# Minibinder contacts on a DUF3025 protein

A tyrosine sits on a loop at this site on the DUF3025 domain-containing protein from Burkholderiaceae, between a lysine-bearing helix and a short strand. The binder is an 89-residue minibinder that meets the site mainly through its second and third helices. All structures and outcomes here are computed predictions, and none has been measured.

Target sequence: MLSTIDWTRPWFLPFAASASCLDGSDLREAFNAAALGSLNAQGLPLRFVPQDSLPEGVAYESHIFATGQVPTRDNLHDTFNALIWLHFPETKRLLNRLQAEAIERDGVQAVRGGLRDAATLFDENAVILVSEDATIANALRGFAWRKLFVSRRDAWRDTCAVVPFGHALLEKLVQPYKSVTAHAWWIPASPTTPIARLDGMLAASLAEAAEQGRLKGGRSFAPLPVMGIPGWCGESAAPGFYDDASVFRPGRRGAAANAEAG

Starting binder: LSEDRRRAAREIQRELRRLERALDELDRRDRRRGRRRGERRDRNPDDAGLIRIIGDLLDLIPRMLFDLEDDDVDDALSDAYLEAFTRFY

Co-folded model of the target and the binder:
């Protein structure tokens, strides 16, 4: 399964070294060996277990929170989830706790809370925008795609980077297409920050946002068409690549500003 | 809500309905093949076109939601989007 992935891709490269150590016939056993000593949010040993270990009627996140056991199917989606647990254990513990506590408060209700939704979307589809330069984050939030990817194209060499987090996003990126879109969260840090340190910063940032009520559904995260990132798609150097409004949508604020400038 | 915001919200609702119909069709095909709901071990190659439509909609809708900025409408639409997302992934 891991052998079918092109680890030279920019979005897989951060994980390539650990993935090479996970080559084996039993991926759950390999992940459990690599995760030895890892804990869930309650301090219980983290273990990747067969999906049928999840009791009927028990929520997935509640089970992980209560037992440390992560129900894991034999597929790419769950393989990437395990990989992110290895690289981002602090953030995964936080997201699990936020979701499990929300389920316990609201578990009999038909409507999910905005915090639970935000935690789920981050867990599945997020990227981390890593840069000390706030103008990069502002350009992303403003849908200023030409500023972000053309005018500031050189910034992507040494001023900013994107680190994938979402395991559904990573699954989409096995066979990428132009419109692949992630949910971005900005961490003001050097783009060379090691993932282990980035994990702690990310967990603290998300925890603070949760306490402040800033995690409310998917609107908490800026959408980022990741194939626009310089170096992720060779076609992005060609004229007209960013003219594709079906991917690089100008947004209502940007569209209004352009109309008034005429 | 301004008329521009109401129009944007209706546009998102339309895309969510398209997404739900596509997910329903995928589930119907899976049931015809004897697959249980929630068994997503591998995708059938015959469904590649439908799977791409679903993926494109799942990538489009968050861009529209982020641009909307109406807390009450956004929450309901965000909930519908998340339900569709977790149904597929």
């Amino acid at each position: 399964m891991l052998s079918t992935i092109d680890w030279t891709r920019p979005w897989f490269l951060p994980f390539a070294a650990s993935a090479s150590c996970l080559d084996g016939s039993d991926l759950r056993e390999a992940f459990n060996a690599a995760a030895l000593g890892s804990l869930n949010a309650q301090g219980l040993p983290l273990r990747f277990v067969p999906q049928d270990s999840l009791p009927e009627g028990v929520a997935y996140e509640s089970h992980i929170f209560a037992t440390g056991q992560v129900p894991t199917r034999d597929n790419l989606h769950d393989t990437f989830n395990a990989l992110i647990w290895l690289h981002f254990p602090e953030t995964k513990r936080l997201l699990n706790r936020l979701q499990a506590e929300a389920i316990e408060r609201d578990g009999v209700q038909a409507v999910r809370g905005g915090l639970r939704d935000a935690a789920t979307l981050f867990d599945e589809n997020a990227v981390i925008l890593v840069s000390e330069d706030a103008t990069i984050a502002n350009a992303l939030r403003g849908f200023a795609w030409r500023k972000l990817f053309v005018s500031r194209r050189d910034a992507w060499r040494d001023t900013c980077a994107v680190v994938p987090f979402g395991h559904a996003l990573l699954e989409k990126l096995v066979q990428p297409y132009k419109s692949v879109t992630a949910h971005a969260w900005w961490i003001p840090a050097s783009p060379t920050t090691p993932i282990a340190r980035l994990d702690g910063m990310l967990a603290a940032s998300l925890a603070e946002a949760a306490e402040q009520g800033r995690l409310k559904g998917g609107r908490s995260f800026a959408p980022l068409p990741v194939m626009g990132i310089p170096g992720w798609c060779g076609e992005s150097a060609a004229p007209g690549f960013y003219d594709d409004a079906s991917v690089f949508r100008p947004g209502r604020r940007g569209a209004a500003a352009n109309a008034e400038a005429g | 809500l301004s008329e521009d915001r109401r129009r944007a919200a209706r546009e998102i609702q339309r895309e969510l309905r398209r997404l739900e119909r596509a997910l329903d069709e995928l589930d119907r095909r899976d049931r015809r093949r004897g697959r249980r709901r929630g068994e997503r071990r591998d995708r059938n190659p015959d469904d590649a076109g439908l799977i791409r439509i679903i993926g494109d909609l799942l990538d489009l809708i968050p861009r529209m939601l982020f641009d909307l900025e109406d807390d009450d409408v956004d929450d309901a639409l965000s909930d519908a989007y998340l339900e569709a997302f977790t149904r597929f992934y």

Each variant is compared with the parent, the best design up to that point.

## The K172 and Y177 patch and its surroundings

M64->F/Y89->N is predicted to bind far more weakly. In the parent, binder M64 on helix 2 only grazes target R249, while the terminal Y89 rests on target A168 and K172. The variant has no reliable pose, so the lost tyrosine ring and the added bulk at 64 are both possible causes.

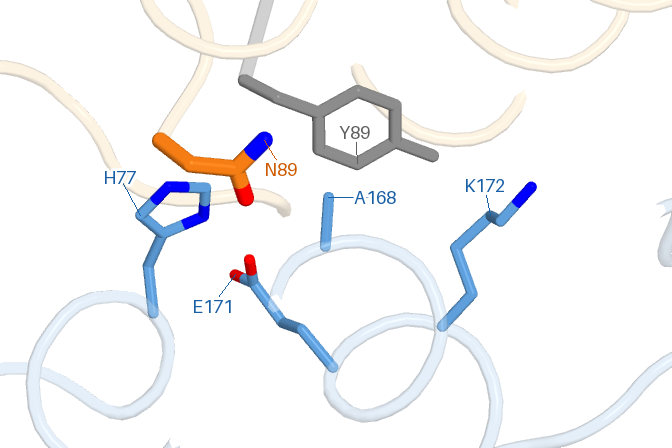
Binder Y89->N overlaid on the parent's pose, with the old side chain gray, the new one orange, and target H77, A168, E171 and K172 blue. Each close-up shows one of several predicted models, with close polar atoms joined by dashes; some don't hold up in repeat predictions, and the text doesn't count them.

D59->L is expected to hurt badly. From helix 2, the aspartate forms a salt bridge with target K172 and hydrogen bonds to target Y177 and the T181 backbone. Leucine is similar in size but can make none of these bonds, which probably explains why the variant finds no convincing placement.

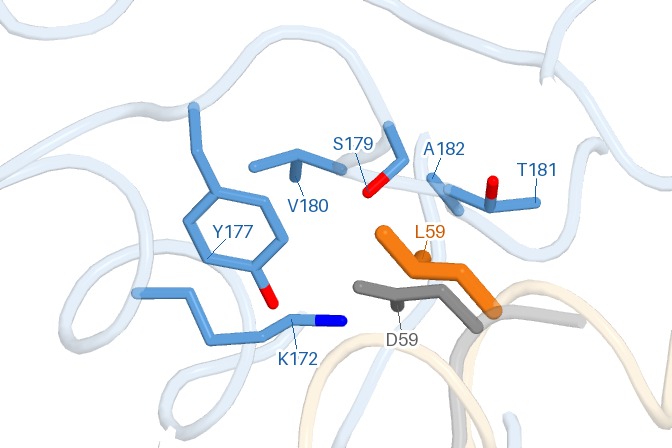
Binder D59->L overlaid on the parent's pose, with target K172, Y177, S179, V180 and T181.

With D75->Y, on helix 3, predicted binding is weaker. The aspartate pairs with target R219, whereas the tyrosine lies against target R112. The binder shifts, and its R63 loses a hydrogen bond to target T181. The new packing apparently does not repay what is lost.

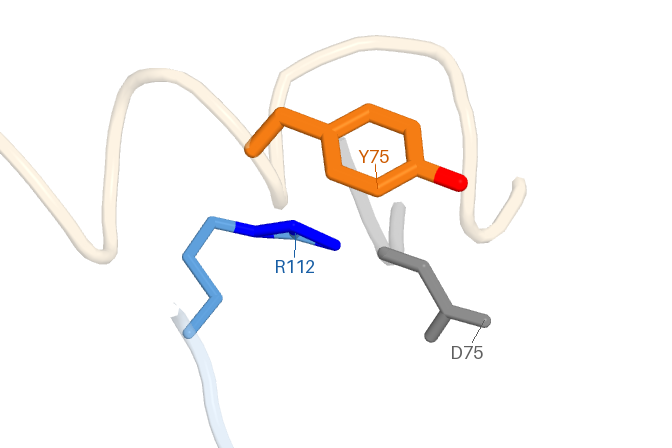
Binder D75->Y beside target R112, with the parent overlaid on the new pose.

D56->R/D74->F is predicted to weaken binding greatly. Binder D56 on helix 2 hydrogen bonds to target S179, and binder D74 on helix 3 pairs with target R219. The variant cannot be placed with confidence. Removing acids and adding an arginine may suit this arginine-rich site poorly, but neither swap can be blamed alone.

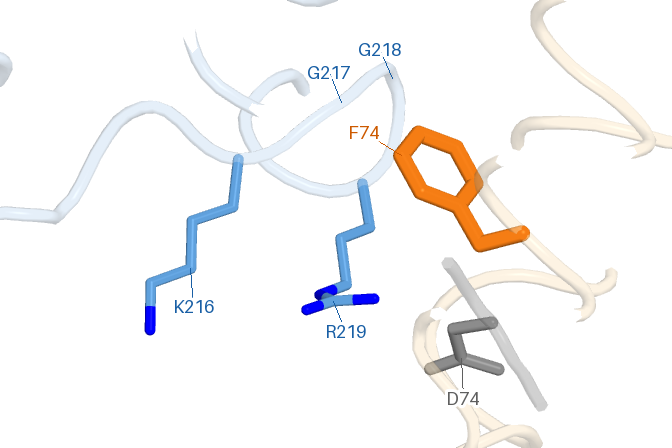
Binder D74->F overlaid on the parent's pose, with target K216, G217, G218 and R219.

## The R249 loop, the strand and the D117 helix

D67->E/F85->Q is expected to hurt. On helix 2, the longer acid reaches target R249 but gives up hydrogen bonding with target R252. On helix 3, glutamine trades the ring's packing on target E124, N125 and A168 for contact with L121 and a hydrogen bond to the D117 backbone. The pose moves, and either change could be responsible.

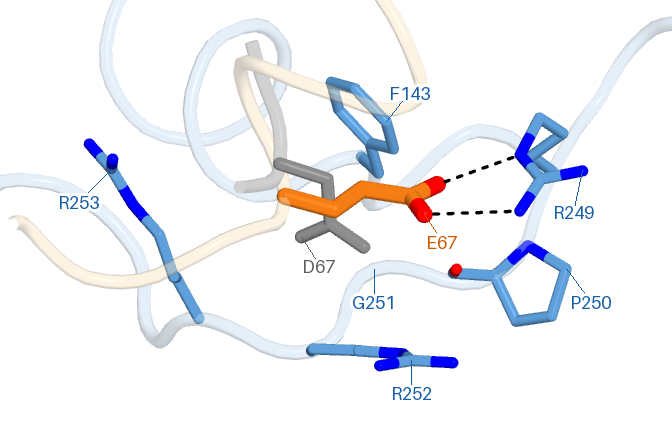
Binder D67->E with target F143, R249, G251 and R252.

For R52->T/R63->A, the prediction is much weaker binding. Both sit on helix 2, where R52 leans on target Y177 and R63 hydrogen bonds to target T181 and the S246 backbone. The shorter replacements probably cannot span these gaps, though there is no dependable pose to confirm it.

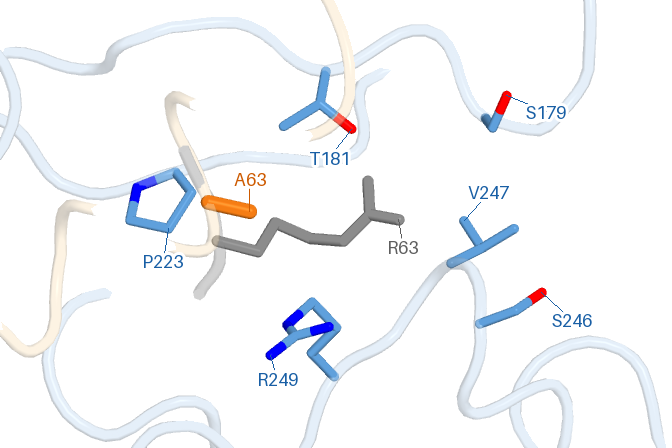
Binder R63->A with target T181, P223, S246 and V247.

R52->Y/Y89->L is predicted to bind far more weakly. It replaces the arginine lying on target Y177 and the ring covering target A168 and K172. Both new side chains could pack in principle, yet no clear binding mode emerges, leaving the cause unresolved.

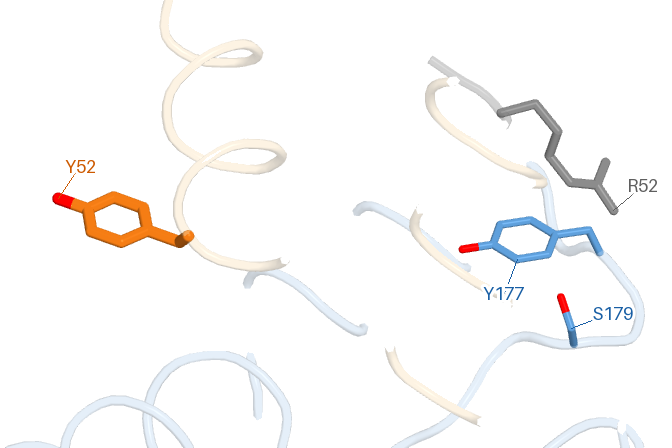
Binder R52->Y overlaid on the parent's pose, with target Y177 and S179.

M64->L/D67->E is expected to make little difference. Leucine packs against target R249, which methionine only brushes, and glutamate forms a salt bridge with the same arginine. Lost hydrogen bonds with target R252 may offset these gains. Since D67->E is tolerated here, F85->Q becomes the likelier cause of the earlier decline, although it is never tested alone.

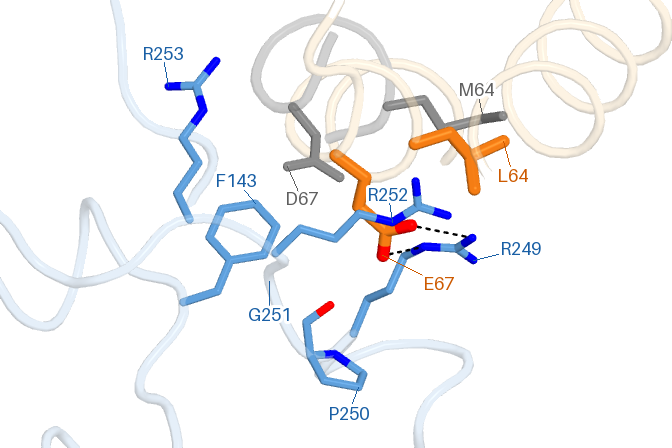
Binder M64->L/D67->E with target F143, R249 and R252.

D71->G/D79->L, both on helix 3, is expected to hurt severely. Binder D71 pairs with target R219, while binder D79 sits near the like-charged target D117. Relieving that repulsion looks reasonable, but no trustworthy pose results. Glycine removes a salt bridge and may loosen the helix, and leucine could carry a cost of its own.

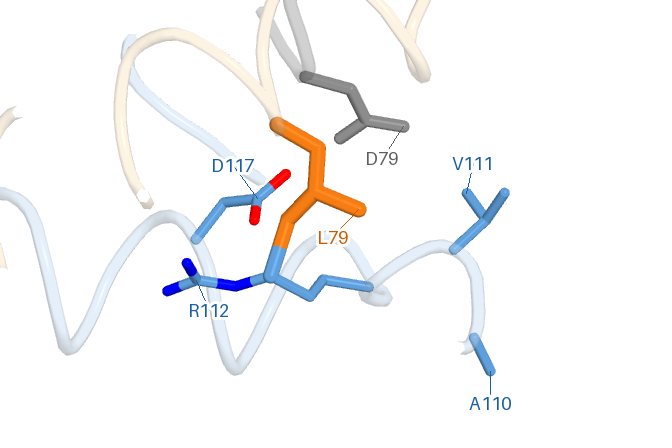
Binder D79->L with target V111, R112 and D117.

D59->R is predicted to bind much more weakly. It puts a positive charge where the parent's acid meets target K172, and the complex is no longer confidently modelled. Together with the leucine result, this suggests that the position needs a compact, negatively charged hydrogen-bond acceptor.

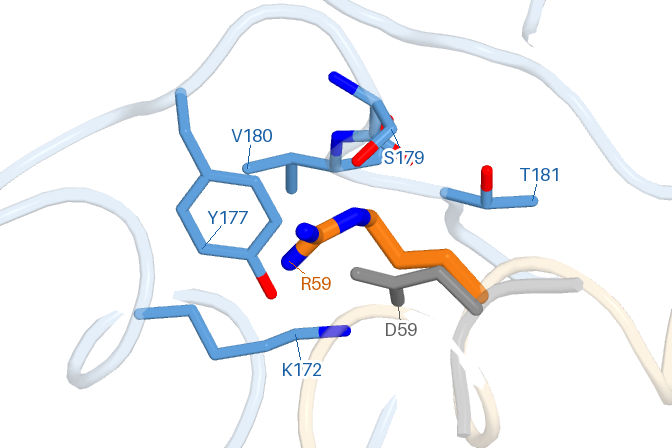
Binder D59->R overlaid on the parent's pose, with target K172, Y177 and T181.

## The R252 loop and the R219 flank

R5->D/L82->V is predicted to bind far more tightly. On helix 1, reversing the charge turns repulsion from target R252 into a salt bridge. On helix 3, valine touches the same target residues as leucine: D117, T120 and L121. Binder S78 also gains a hydrogen bond to the target G218 backbone. The charge reversal is the easier explanation, but the swaps are not separated. Both carry into the new parent.

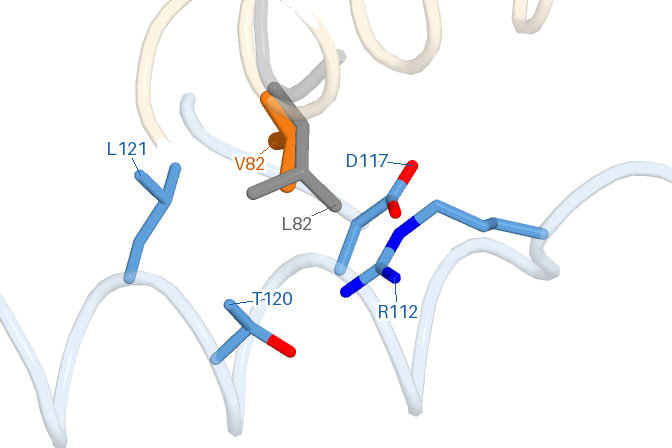
Binder L82->V with target R112, D117, T120 and L121.

R40->V/F66->Y is expected to hurt. In a binder loop, R40 pairs with target E171, while valine contacts target R73 instead. F66 on helix 2 nestles among target R141, F143, R219, F221, A222 and P223, of which tyrosine keeps only F143 and P223 as the pose shifts. Its hydroxyl may fit this largely nonpolar patch poorly, though the lost salt bridge could also matter.

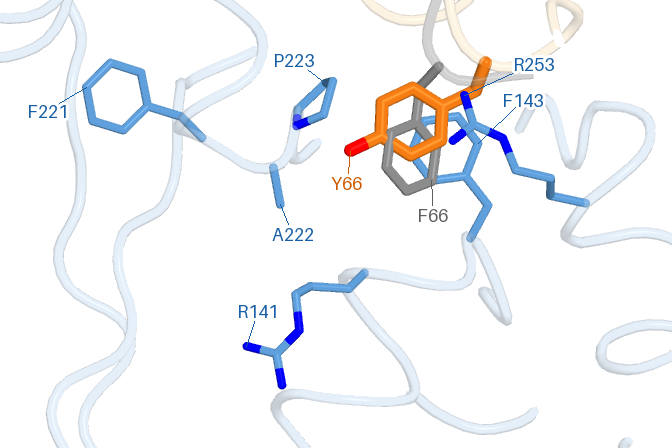
Binder F66->Y with target F143, F221, A222 and P223, the parent overlaid on the new pose.

D74->F, this time alone, is expected to help. In this parent the aspartate has no stable target partner, whereas the ring packs against target R219 and R253, plausibly because arginine's flat, charged end suits an aromatic face. The pose adjusts, bringing binder R40 against target Q51, Y60 and P71. This variant becomes the parent. It casts suspicion on D56->R in the earlier pair, though that pair had a different parent.

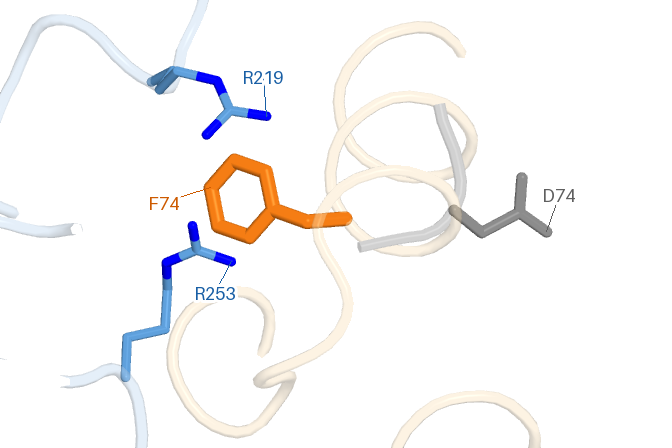
Binder D74->F with target R219 and R253, the parent overlaid on the new pose.

## The R73 edge and the surface around H183

R40->Q/D59->T is predicted to weaken binding sharply. Glutamine keeps only a contact with target R73, dropping the arginine's salt bridge to target D78 and its hydrogen bonds to Q51 and P71. Threonine still hydrogen bonds to target Y177 but loses K172 and the T181 backbone. That fits the other results at binder position 59, although the loop swap may contribute.

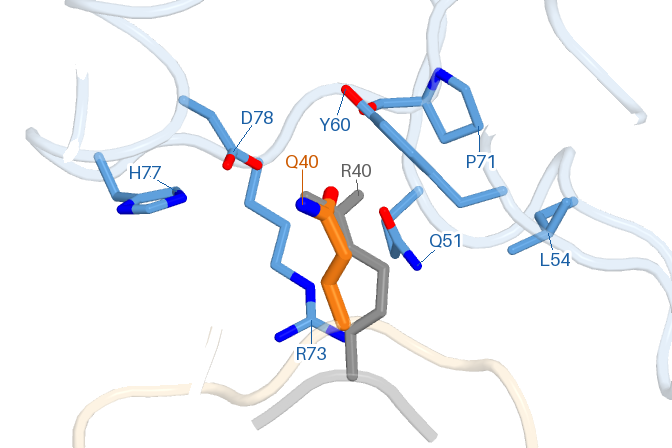
Binder R40->Q with target Q51, Y60, P71, R73 and D78.

With D56->E/P62->F, both on helix 2, the binder is predicted to bind more tightly. Glutamate settles against target Y177, which aspartate scarcely reaches. Proline touches only target H183, while phenylalanine extends to target G218, F221 and P223 as well. Fuller packing and removal of a proline from a helix could both help, but neither swap is isolated. Both are carried forward.

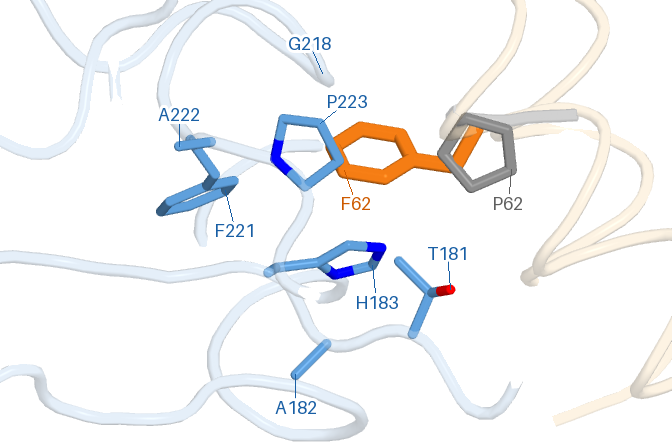
Binder P62->F with target H183, G218, F221 and P223.

R40->Y/D71->A leaves predicted binding about level. The arginine's polar network gives way to a backbone hydrogen bond with target R73. Alanine loses the aspartate's salt bridge to target R253, while its backbone bonds to target R219. The contacts do not explain why so little changes, but neither original side chain seems essential in this parent, which is retained.

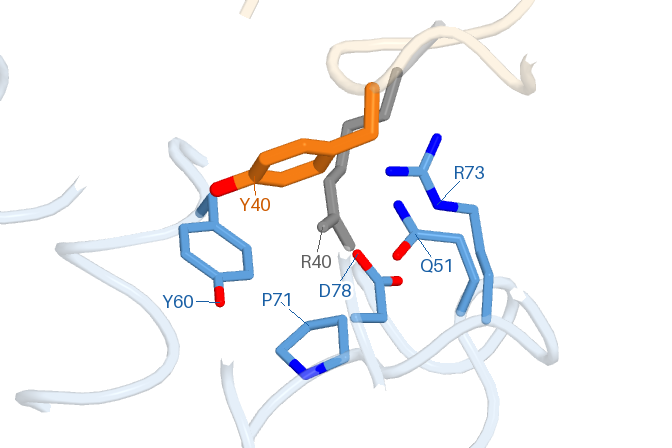
Binder R40->Y with target Q51, Y60, P71, R73 and D78.

F74->D/Y89->W is expected neither to help nor to hurt. The restored aspartate forms salt bridges with target R219 and R253, where the ring packs in the parent. Tyrosine touches target E124 and A168, while tryptophan spreads over target H77, A168, E171 and K172. The swaps may cancel, or each may be nearly neutral here. The parent stays.

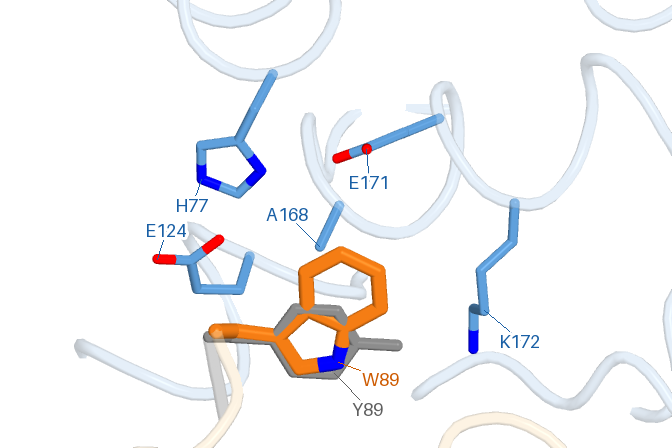
Binder Y89->W with target H77, E124, A168, E171 and K172.

## The whole interface

The best design overall carries R5->D/D56->E/P62->F/D74->F/L82->V and is predicted to bind far more tightly than the start, with a confidently modelled interface.

Final binder: LSEDDRRAAREIQRELRRLERALDELDRRDRRRGRRRGERRDRNPDDAGLIRIIGELLDLIFRMLFDLEDDDVFDALSDAYVEAFTRFY

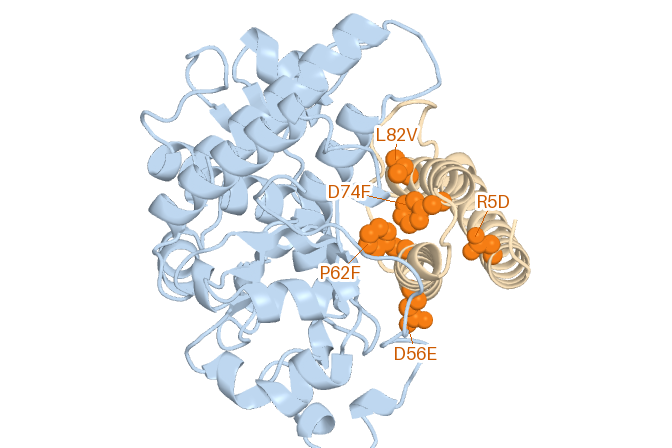
The final complex, with the target pale blue, the binder pale orange, and side chains that differ from the start as orange spheres.

The predictions most clearly favor aspartate at binder position 59, where it engages target K172, Y177 and the T181 backbone. They also favor acids facing the target's arginines, with binder D75 at target R219 and, on paired evidence, binder D5 at target R252.

Aromatic packing carries much of the rest. The favored design places binder F62 and F66 around target P223, and binder F85 against target L121 and its neighbors, though each is tested only in a pair. Phenylalanine at binder position 74 helps as a single swap, while aspartate there does about as well alongside W89. Long polar side chains complete helix 2, with binder R52 and E56 on target Y177 and binder R63 at target T181.

The predictions argue against replacing binder D59 or D75 and, less directly, against positive charge near target R252. Paired swaps also suggest caution about shortening binder R63, making F66 or F85 more polar, or removing the ring at position 89.